# Mutations at the interface of a nanobody and a DUF4352 domain

The target is a DUF4352 domain-containing protein from a Geodermatophilaceae bacterium, and the binder is a 116-residue nanobody.

Target sequence: MPEPSERGRLGDWLEHAGVFVAVRVLWVRDPADDLFAAEGIGVPAGHRSLVVASELTNVAEEDFLAPADRGLVLVDSDGDRHGRATATLTAHPRFRHGPVGSGESVSGHTYFVVPRTATLRQVEWTVAGSDDEPVLTWLL

Starting design: QVQLVESGGGLVQPRGSLRLSCAASGFTDPPFVMSWYRQAPGKEREMVSTIFLRSGITNYSDSVKGRFTISRDNAKNTVYLHMNSLKPEDTAVYYCNAKSPNLNPWGQGTQVTVSS

This is the structural model for those sequences.
């Protein structure tokens, strides 16, 4: 069974013991098409946009070097996995560039574009390239 | 009122031992991580040890691995740092930090001095 520290609901801090970070997904805006439209950003036909707000706290000694939201993925009811989209929303800025130092916390927004018909089940946070590491999961 | 209170610091000879305590009180939402940091004069504050309070998993800086042990007593809302094989370079003010959903408080620090 997954550890209770690795699964939760929006707002929960979840613990990734493989890389010693804690991650929290605060909220998901679904759809976010009005926010994209306000910035003049088109959403492809048959799709909708989302914004996910999240935080990462690094509790390791070493810097966390990857982008803090690189591991964020949306999973739909068909099991399809949706990665981050590139956009710029002034009122909902992305994570800053650069490493996250020991004891430092960062927050930011992550954007997604998914098929309009997709029903999202969960947000996941993963470490790229490692099948042996925990997957943090927030049920929607 | 949220409070972290460190204790257990003092003067100790090299290769000696000390146990630091950090008692947490006043949290509405419990912390999910507690940590020990230290700061020597003229240096930046550095991580010593961290414990995830839900899982109990621990992490240590390379400089203290094998010599220091972090532990928790959830019934007392207290974390400990057991310091063994102390060296002069361990001389610092040791700070407790807790992270909770809305607050990230620090204790006031406890001095550890390791002298020849």
């Amino acid at each position: 069974m997954p550890e209770p520290s690795e699964r939760g609901r929006l707002g929960d801090w979840l613990e990734h013991a493989g890389v010693f970070v804690a991650v929290r997904v605060l909220w998901v805006r679904d759809p976010a098409d009005d926010l994209f439209a306000a910035e003049g950003i088109g959403v492809p036909a048959g799709h909708r946009s989302l914004v996910v707000a999240s935080e990462l706290t690094n509790v390791a000694e070493e810097d966390f070097l990857a982008p803090a939201d690189r591991g964020l993925v949306l999973v739909d009811s068909d099991g399809d996995r949706h990665g981050r989209a590139t956009a710029t929303l002034t009122a909902h800025p992305r994570f800053r560039h650069g490493p996250v130092g020991s004891g430092e916390s960062v927050s930011g927004h992550t954007y997604f574009v998914v098929p309009r018909t997709a029903t999202l089940r969960q947000v996941e946070w993963t470490v790229a390239g490692s099948d042996d590491e925990p997957v943090l999961t927030w049920l929607l | 009122q949220v409070q972290l209170v460190e204790s257990g610091g003092g003067l100790v000879q090299p290769r000696g031992s000390l146990r630091l305590s950090c008692a947490a009180s006043g949290f509405t939402d419990p912390p999910f991580v507690m940590s020990w940091y230290r700061q020597a004069p003229g240096k930046e504050r550095e991580m010593v040890s961290t414990i995830f309070l839900r899982s109990g998993i621990t992490n240590y800086s390379d400089s203290v691995k094998g010599r220091f042990t972090i532990s928790r007593d959830n019934a007392k809302n207290t974390v400990y740092l057991h310091m063994n094989s102390l060296k002069p370079e361990d001389t610092a003010v040791y700070y407790c930090n807790a992270k909770s959903p809305n607050l990230n408080p620090w204790g006031q620090g406890t001095q550890v001095t390791v002298s020849s």

Residues are numbered sequentially along each chain, not by an antibody scheme. All structures and binding effects described here come from computation rather than measurement.

The starting design sits across strands and loops of the target. In CDR1, Phe32 rests on target Trp13 and Ala22, and Val33 on target Val59. In CDR2, Phe52 covers target Glu15, Ala17, Phe20, Val21 and Val59, while Arg54 and Ser55 hydrogen-bond to target Glu15. In CDR3, Lys99 lies against target Thr57 and hydrogen-bonds to the backbone of target Gly103, as does framework Tyr37. Mutated positions are always the binder's.

## Variant 1

With Val33 to Gly in CDR1 and Arg54 to Leu in CDR2, the nanobody is predicted to bind more weakly than the starting design. No reliable pose emerges. Glycine removes the side chain that meets target Val59, and leucine cannot keep arginine's hydrogen bonds to the backbone of target Pro4 and Trp13. This variant alone cannot separate the effects.

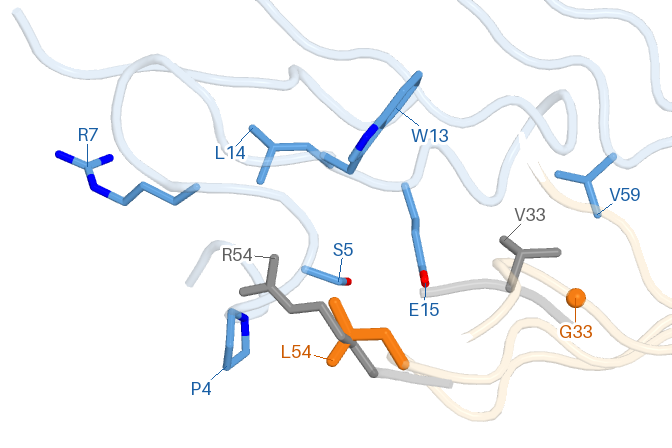
Arg54 to Leu and Val33 to Gly near target Trp13, Glu15 and Val59, with old side chains gray, new ones orange and target residues blue. The close-ups each come from a single predicted structure, whose polar contacts are dashed; the discussion ignores those that don't recur across predictions.

## Variant 2

Arg54 to Leu on its own is predicted to be helpful, and this becomes the best design so far. Leucine gives up arginine's hydrogen bonds but still packs against target Ser5 and Glu15. The pose shifts: Phe32 gains target Thr57 and Val59, Tyr37 switches its hydrogen bond to target Glu61, and framework Met47 leaves target Ala60 and Glu61. The new seating may more than repay the lost bonds. By comparison, Gly33 is the likely liability in variant 1.

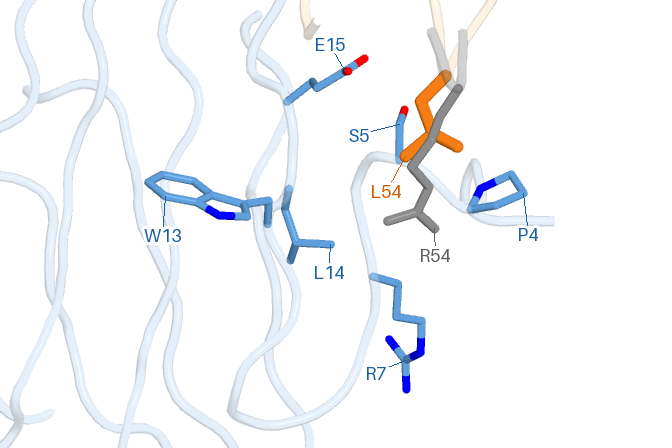
Arg54 to Leu beside target Pro4, Ser5, Trp13 and Glu15.

## Variant 3

Lys99 to Arg, in CDR3, makes predicted binding much weaker. In the shifted pose, lysine packs on target Val59 and forms a salt bridge with target Glu61. Arginine loses both, hydrogen-bonding instead to target Ser102 and the backbone of target Ala60. Positive charge alone appears insufficient, perhaps because arginine's broad tip fits differently.

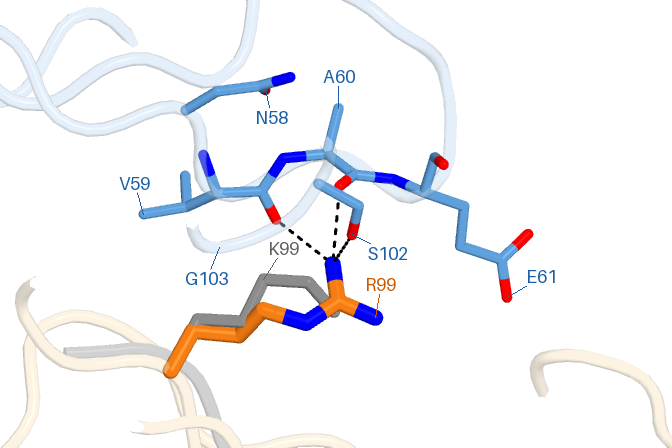
Lys99 to Arg with target Val59, Ala60, Glu61 and Ser102.

## Variant 4

The variant with Pro101 to Glu in CDR3 is expected to be a weaker binder. Proline lies against target Trp13, whereas glutamate forms a salt bridge with target Arg24. The pose moves, parting Phe32 from target Val59 and Tyr37 from target Glu61. The new charge pair and other added contacts apparently do not make up for these losses.

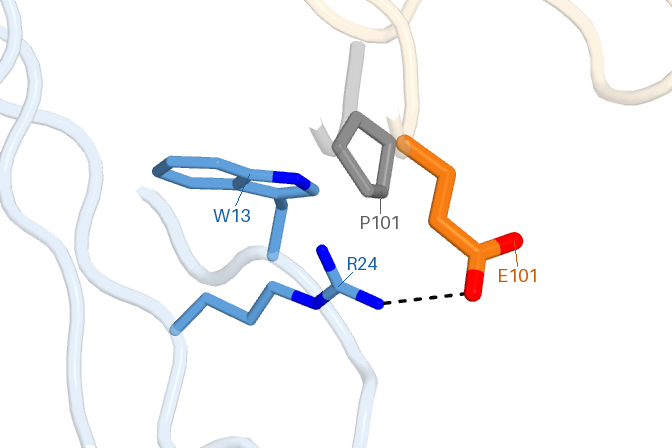
Pro101 to Glu near target Trp13 and Arg24, with the old binder laid onto the new pose.

## Variant 5

Phe32 to Leu together with Lys99 to Tyr is predicted to be very damaging, and the binder cannot be placed with confidence. Leucine offers less surface than the ring spanning target Trp13, Ala22, Thr57 and Val59, and tyrosine has no charge to pair with target Glu61. Either could be responsible.

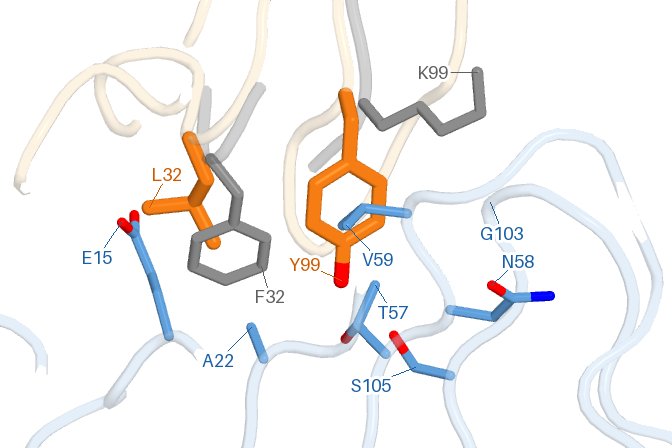
Lys99 to Tyr and Phe32 to Leu near target Ala22, Thr57 and Val59, laid onto the earlier design's pose.

## Variant 6

Combining Val33 to Leu with Leu53 to His in CDR2 gives stronger predicted binding, and both are carried forward. Leu33 keeps target Val59 and extends to target Phe20, while the backbones of Leu54 and Ser55 gain hydrogen bonds to target Glu15. Position 53 only grazes that glutamate, before and after. The added hydrophobic packing is a plausible cause, although neither mutation is isolated.

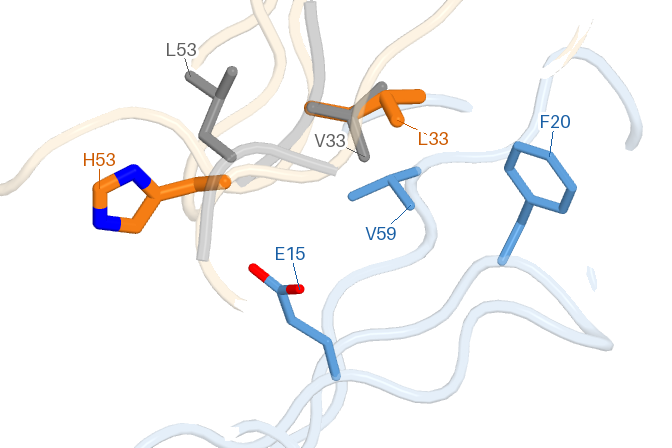
Val33 to Leu and Leu53 to His with target Glu15, Phe20 and Val59.

## Variant 7

With Leu33 to Tyr, Phe52 to Tyr and Lys99 to Asp, the design is predicted to bind far more weakly. No dependable pose is found. Leu33 and Phe52 share target Phe20 and Val59, where extra bulk and hydroxyl groups may fit poorly. Aspartate also reverses a charge near the acidic target Glu61. Their separate contributions are unknown.

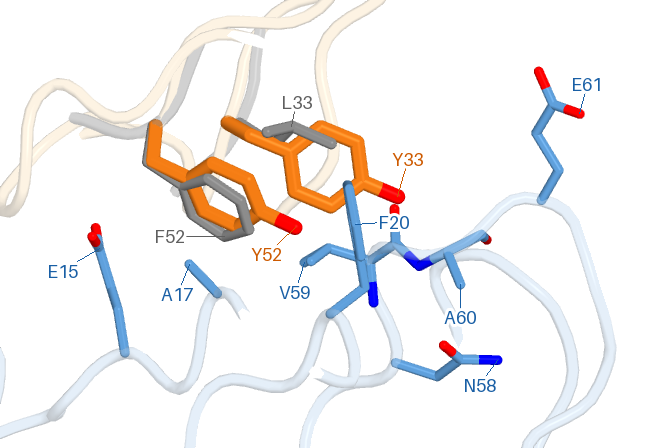
Phe52 to Tyr and Leu33 to Tyr near target Glu15, Phe20 and Val59, laid onto the earlier design's pose.

## Variant 8

Phe32 to Thr paired with Pro101 to Lys is predicted to be very harmful, leaving the pose uncertain. Both original residues touch target Trp13. A small polar side chain and a long charged one probably cover that aromatic surface less well.

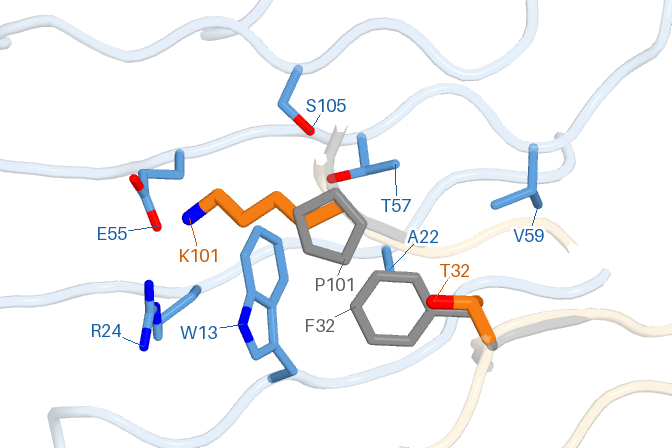
Phe32 to Thr and Pro101 to Lys around target Trp13, Ala22 and Arg24, laid onto the earlier design's pose.

## Variant 9

Predicted binding is weaker with Phe32 to Ile, Thr50 to Trp in CDR2 and His53 to Val. Ile32 retains target Ala22, Thr57 and Val59 but misses target Trp13. Trp50 packs on target Phe20, which Leu33 now loses, so the large ring may merely displace an existing contact. Binder Ile57 also leaves target Ala17, while position 53 remains peripheral.

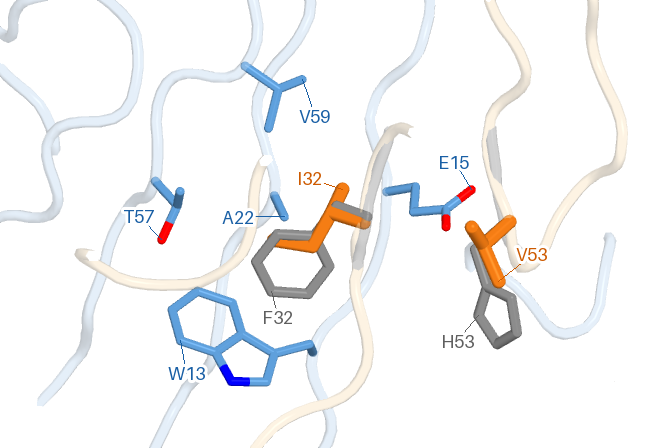
Phe32 to Ile and His53 to Val with target Trp13, Glu15, Ala22, Thr57 and Val59.

## Variant 10

Ser100 to Ile and Asn102 to Gly, both in CDR3, are together predicted to be harmful. Position 100 hardly meets the target in either form. Asn102 packs on target Ser105 and hydrogen-bonds with it and with target Gly103, whereas glycine keeps only its backbone bond to Ser105. That reduced attachment may explain the result.

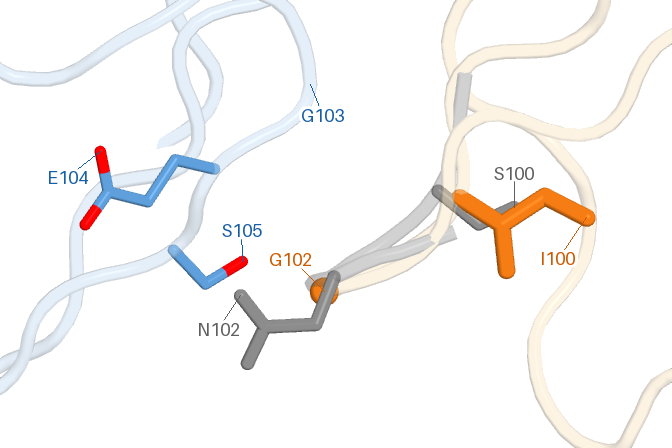
Asn102 to Gly and Ser100 to Ile beside target Gly103, Glu104 and Ser105.

## Variant 11

A design carrying Phe52 to Tyr and Ser100 to Asn is expected to be a much weaker binder. Its placement is unreliable. Phe52 lies against target Glu15, Ala17, Phe20 and Val59, while Ser100 is marginal. Suspicion therefore falls on the added hydroxyl in a largely nonpolar site, though this is an inference.

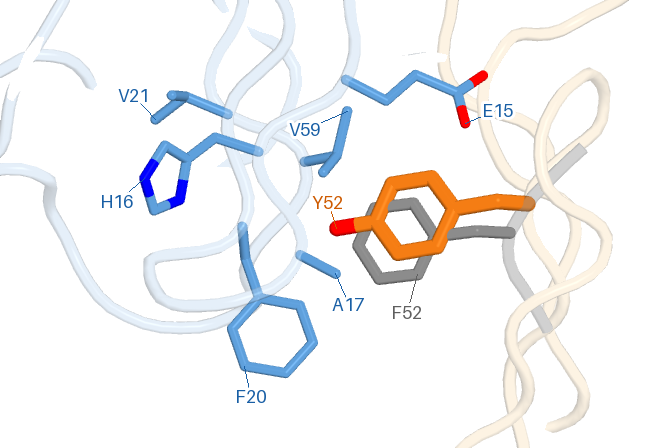
Phe52 to Tyr among target Glu15, Ala17, Phe20 and Val59.

## Variant 12

Lys99 to Met alone is predicted to be highly damaging, and no convincing pose remains. Methionine could in principle mimic lysine's packing on target Val59, but it lacks the charged amine. Taken with the arginine result, this suggests that the site needs both lysine's shape and its charge.

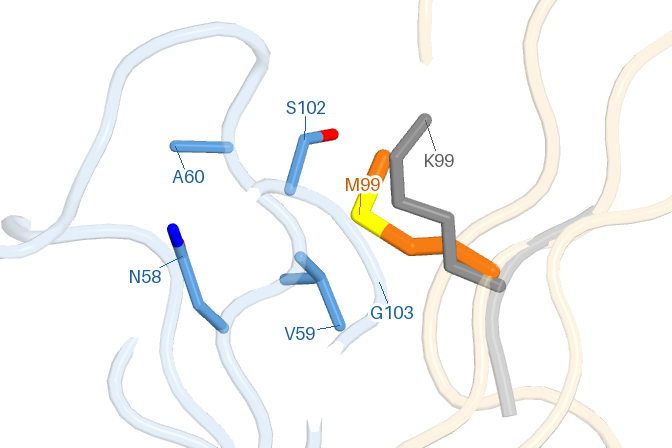
Lys99 to Met near target Val59, Ala60 and Gly103, laid onto the earlier design's pose.

## Variant 13

With Pro101 to Ser, Asn102 to Gly and Asn104 to Ser in CDR3, predicted binding is far weaker. The model finds no trustworthy arrangement. The mutations remove side chains that meet target Trp13 and Ser105, and trading proline for serine next to a new glycine may loosen the loop.

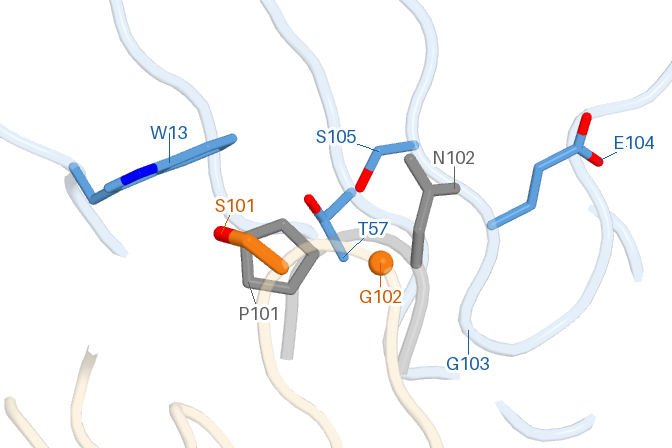
Asn102 to Gly and Pro101 to Ser near target Trp13, Gly103 and Ser105, laid onto the earlier design's pose.

## Variant 14

Asn104 to Gly is predicted to be very harmful, with no well-defined pose. Asn104 only brushes target Ser102 and Gly103, so its contacts do not explain the size of the effect. It may help hold CDR3 in shape.

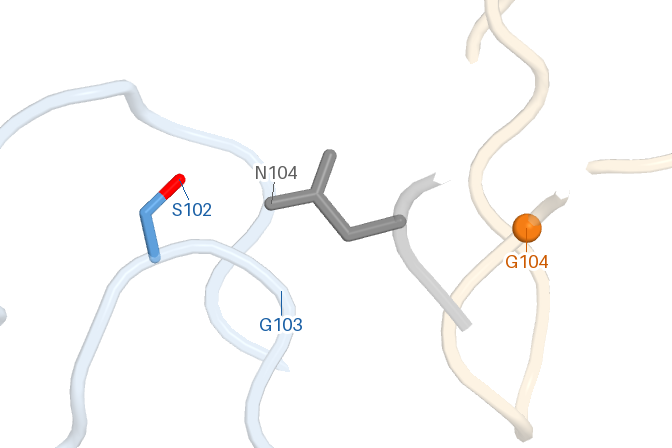
Asn104 to Gly beside target Ser102 and Gly103.

## Variant 15

The combination of Ile57 to Val in CDR2 with Pro101 to Val and Leu103 to His in CDR3 is predicted to bind more tightly, and becomes the best design so far. Val57 still meets target Ala17, and Val101 keeps a nonpolar contact with target Trp13. His103, like leucine, only skims target Gly103, and Asn102 loses its backbone hydrogen bond to that glycine. The contacts do not account for the gain, and no single mutation can be credited.

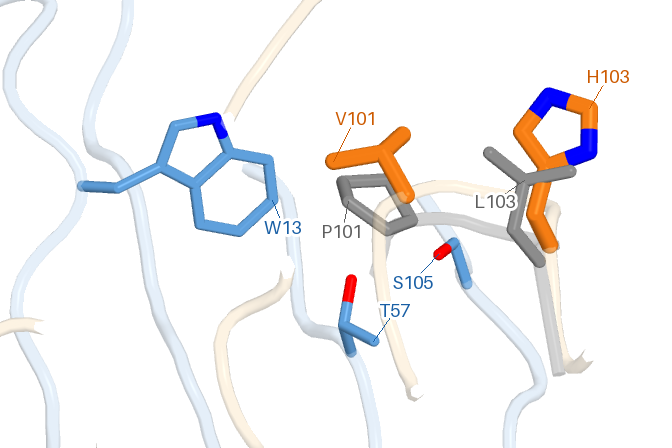
Pro101 to Val and Leu103 to His near target Trp13, Thr57 and Ser105.

## Variant 16

Leu33 to Phe, Phe52 to Tyr and Leu54 to Phe are jointly predicted to be severely damaging. The pose cannot be resolved. Each enlarges a side chain already packed against the target, around its Glu15, Phe20 and Val59, so crowding is plausible.

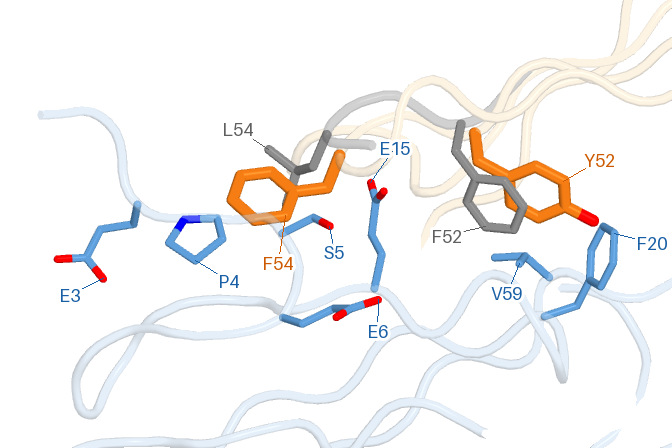
Phe52 to Tyr and Leu54 to Phe near target Ser5, Glu15 and Phe20, laid onto the earlier design's pose.

## Variant 17

After Leu33 to Met, the nanobody is expected to be a far weaker binder. Leucine sits against target Phe20 and Val59, whereas methionine makes no consistent target contact. Hydrophobicity alone seems insufficient here, and a compact, branched side chain may fit better than a flexible one.

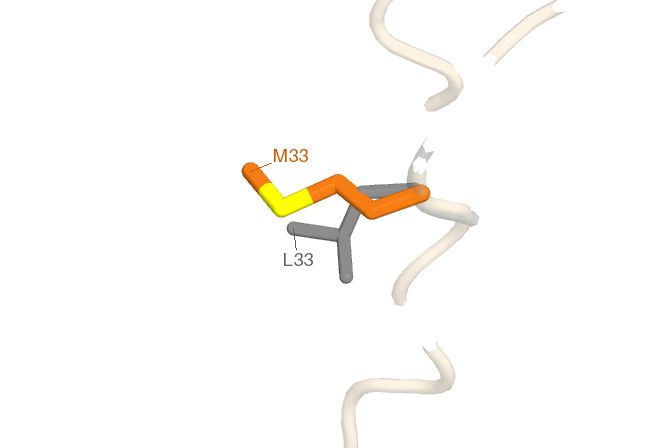
Leu33 to Met, with the old binder laid onto the new pose and no target residue close enough to be drawn.

## Variant 18

Phe32 to Tyr with Val101 to Thr makes predicted binding much weaker, and the pose becomes unreliable. Both nearly preserve shape but introduce a hydroxyl at positions that touch target Trp13. That surface may favor nonpolar partners, although the mutations are not separated.

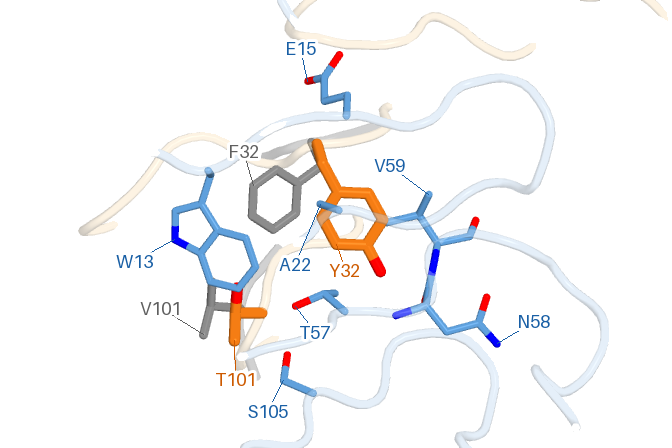
Phe32 to Tyr and Val101 to Thr near target Trp13, Ala22, Thr57 and Val59, laid onto the earlier design's pose.

## The final design and what the target favors

Variant 15 is the best design overall. It carries Val33 to Leu, Leu53 to His, Arg54 to Leu, Ile57 to Val, Pro101 to Val and Leu103 to His. Its interface is modelled with confidence, and it is predicted to bind far more tightly than the starting design.

Final design: QVQLVESGGGLVQPRGSLRLSCAASGFTDPPFLMSWYRQAPGKEREMVSTIFHLSGVTNYSDSVKGRFTISRDNAKNTVYLHMNSLKPEDTAVYYCNAKSVNHNPWGQGTQVTVSS

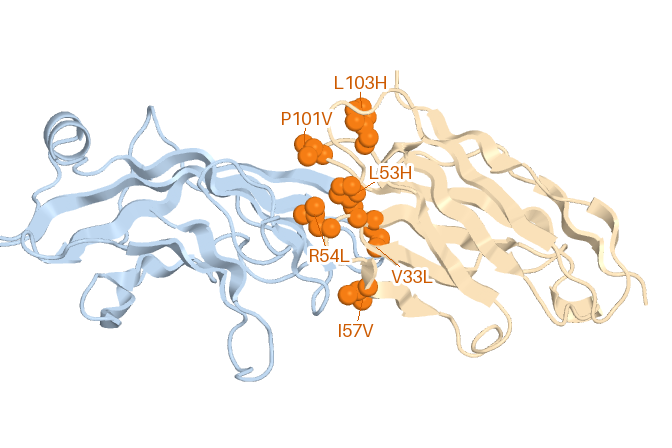
The final complex, with the target pale blue, the binder pale orange and side chains that differ from the start as orange spheres.

The predictions favor a nonpolar core around target Val59: Phe32 reaching across to target Trp13, with branched Leu33 and aromatic Phe52 meeting target Phe20. At its edges they favor leucine over arginine at position 54, against target Ser5 and Glu15, and compact nonpolar residues at 57 and 101, on target Ala17 and Trp13.

Polar contacts surround this core. Lys99 and Tyr37 engage target Glu61, the backbones of Leu54 and Ser55 bond to target Glu15, Asn102 bonds to target Ser105, and Asn104 rests on target Gly103.

The predictions argue most directly against arginine or methionine at 99, methionine or glycine at 33, glutamate at 101 and glycine at 104. On evidence from combined mutations only, they also disfavor replacing Phe32, adding a hydroxyl at 52 or 101, putting a ring at 33 and removing the side chain at 102.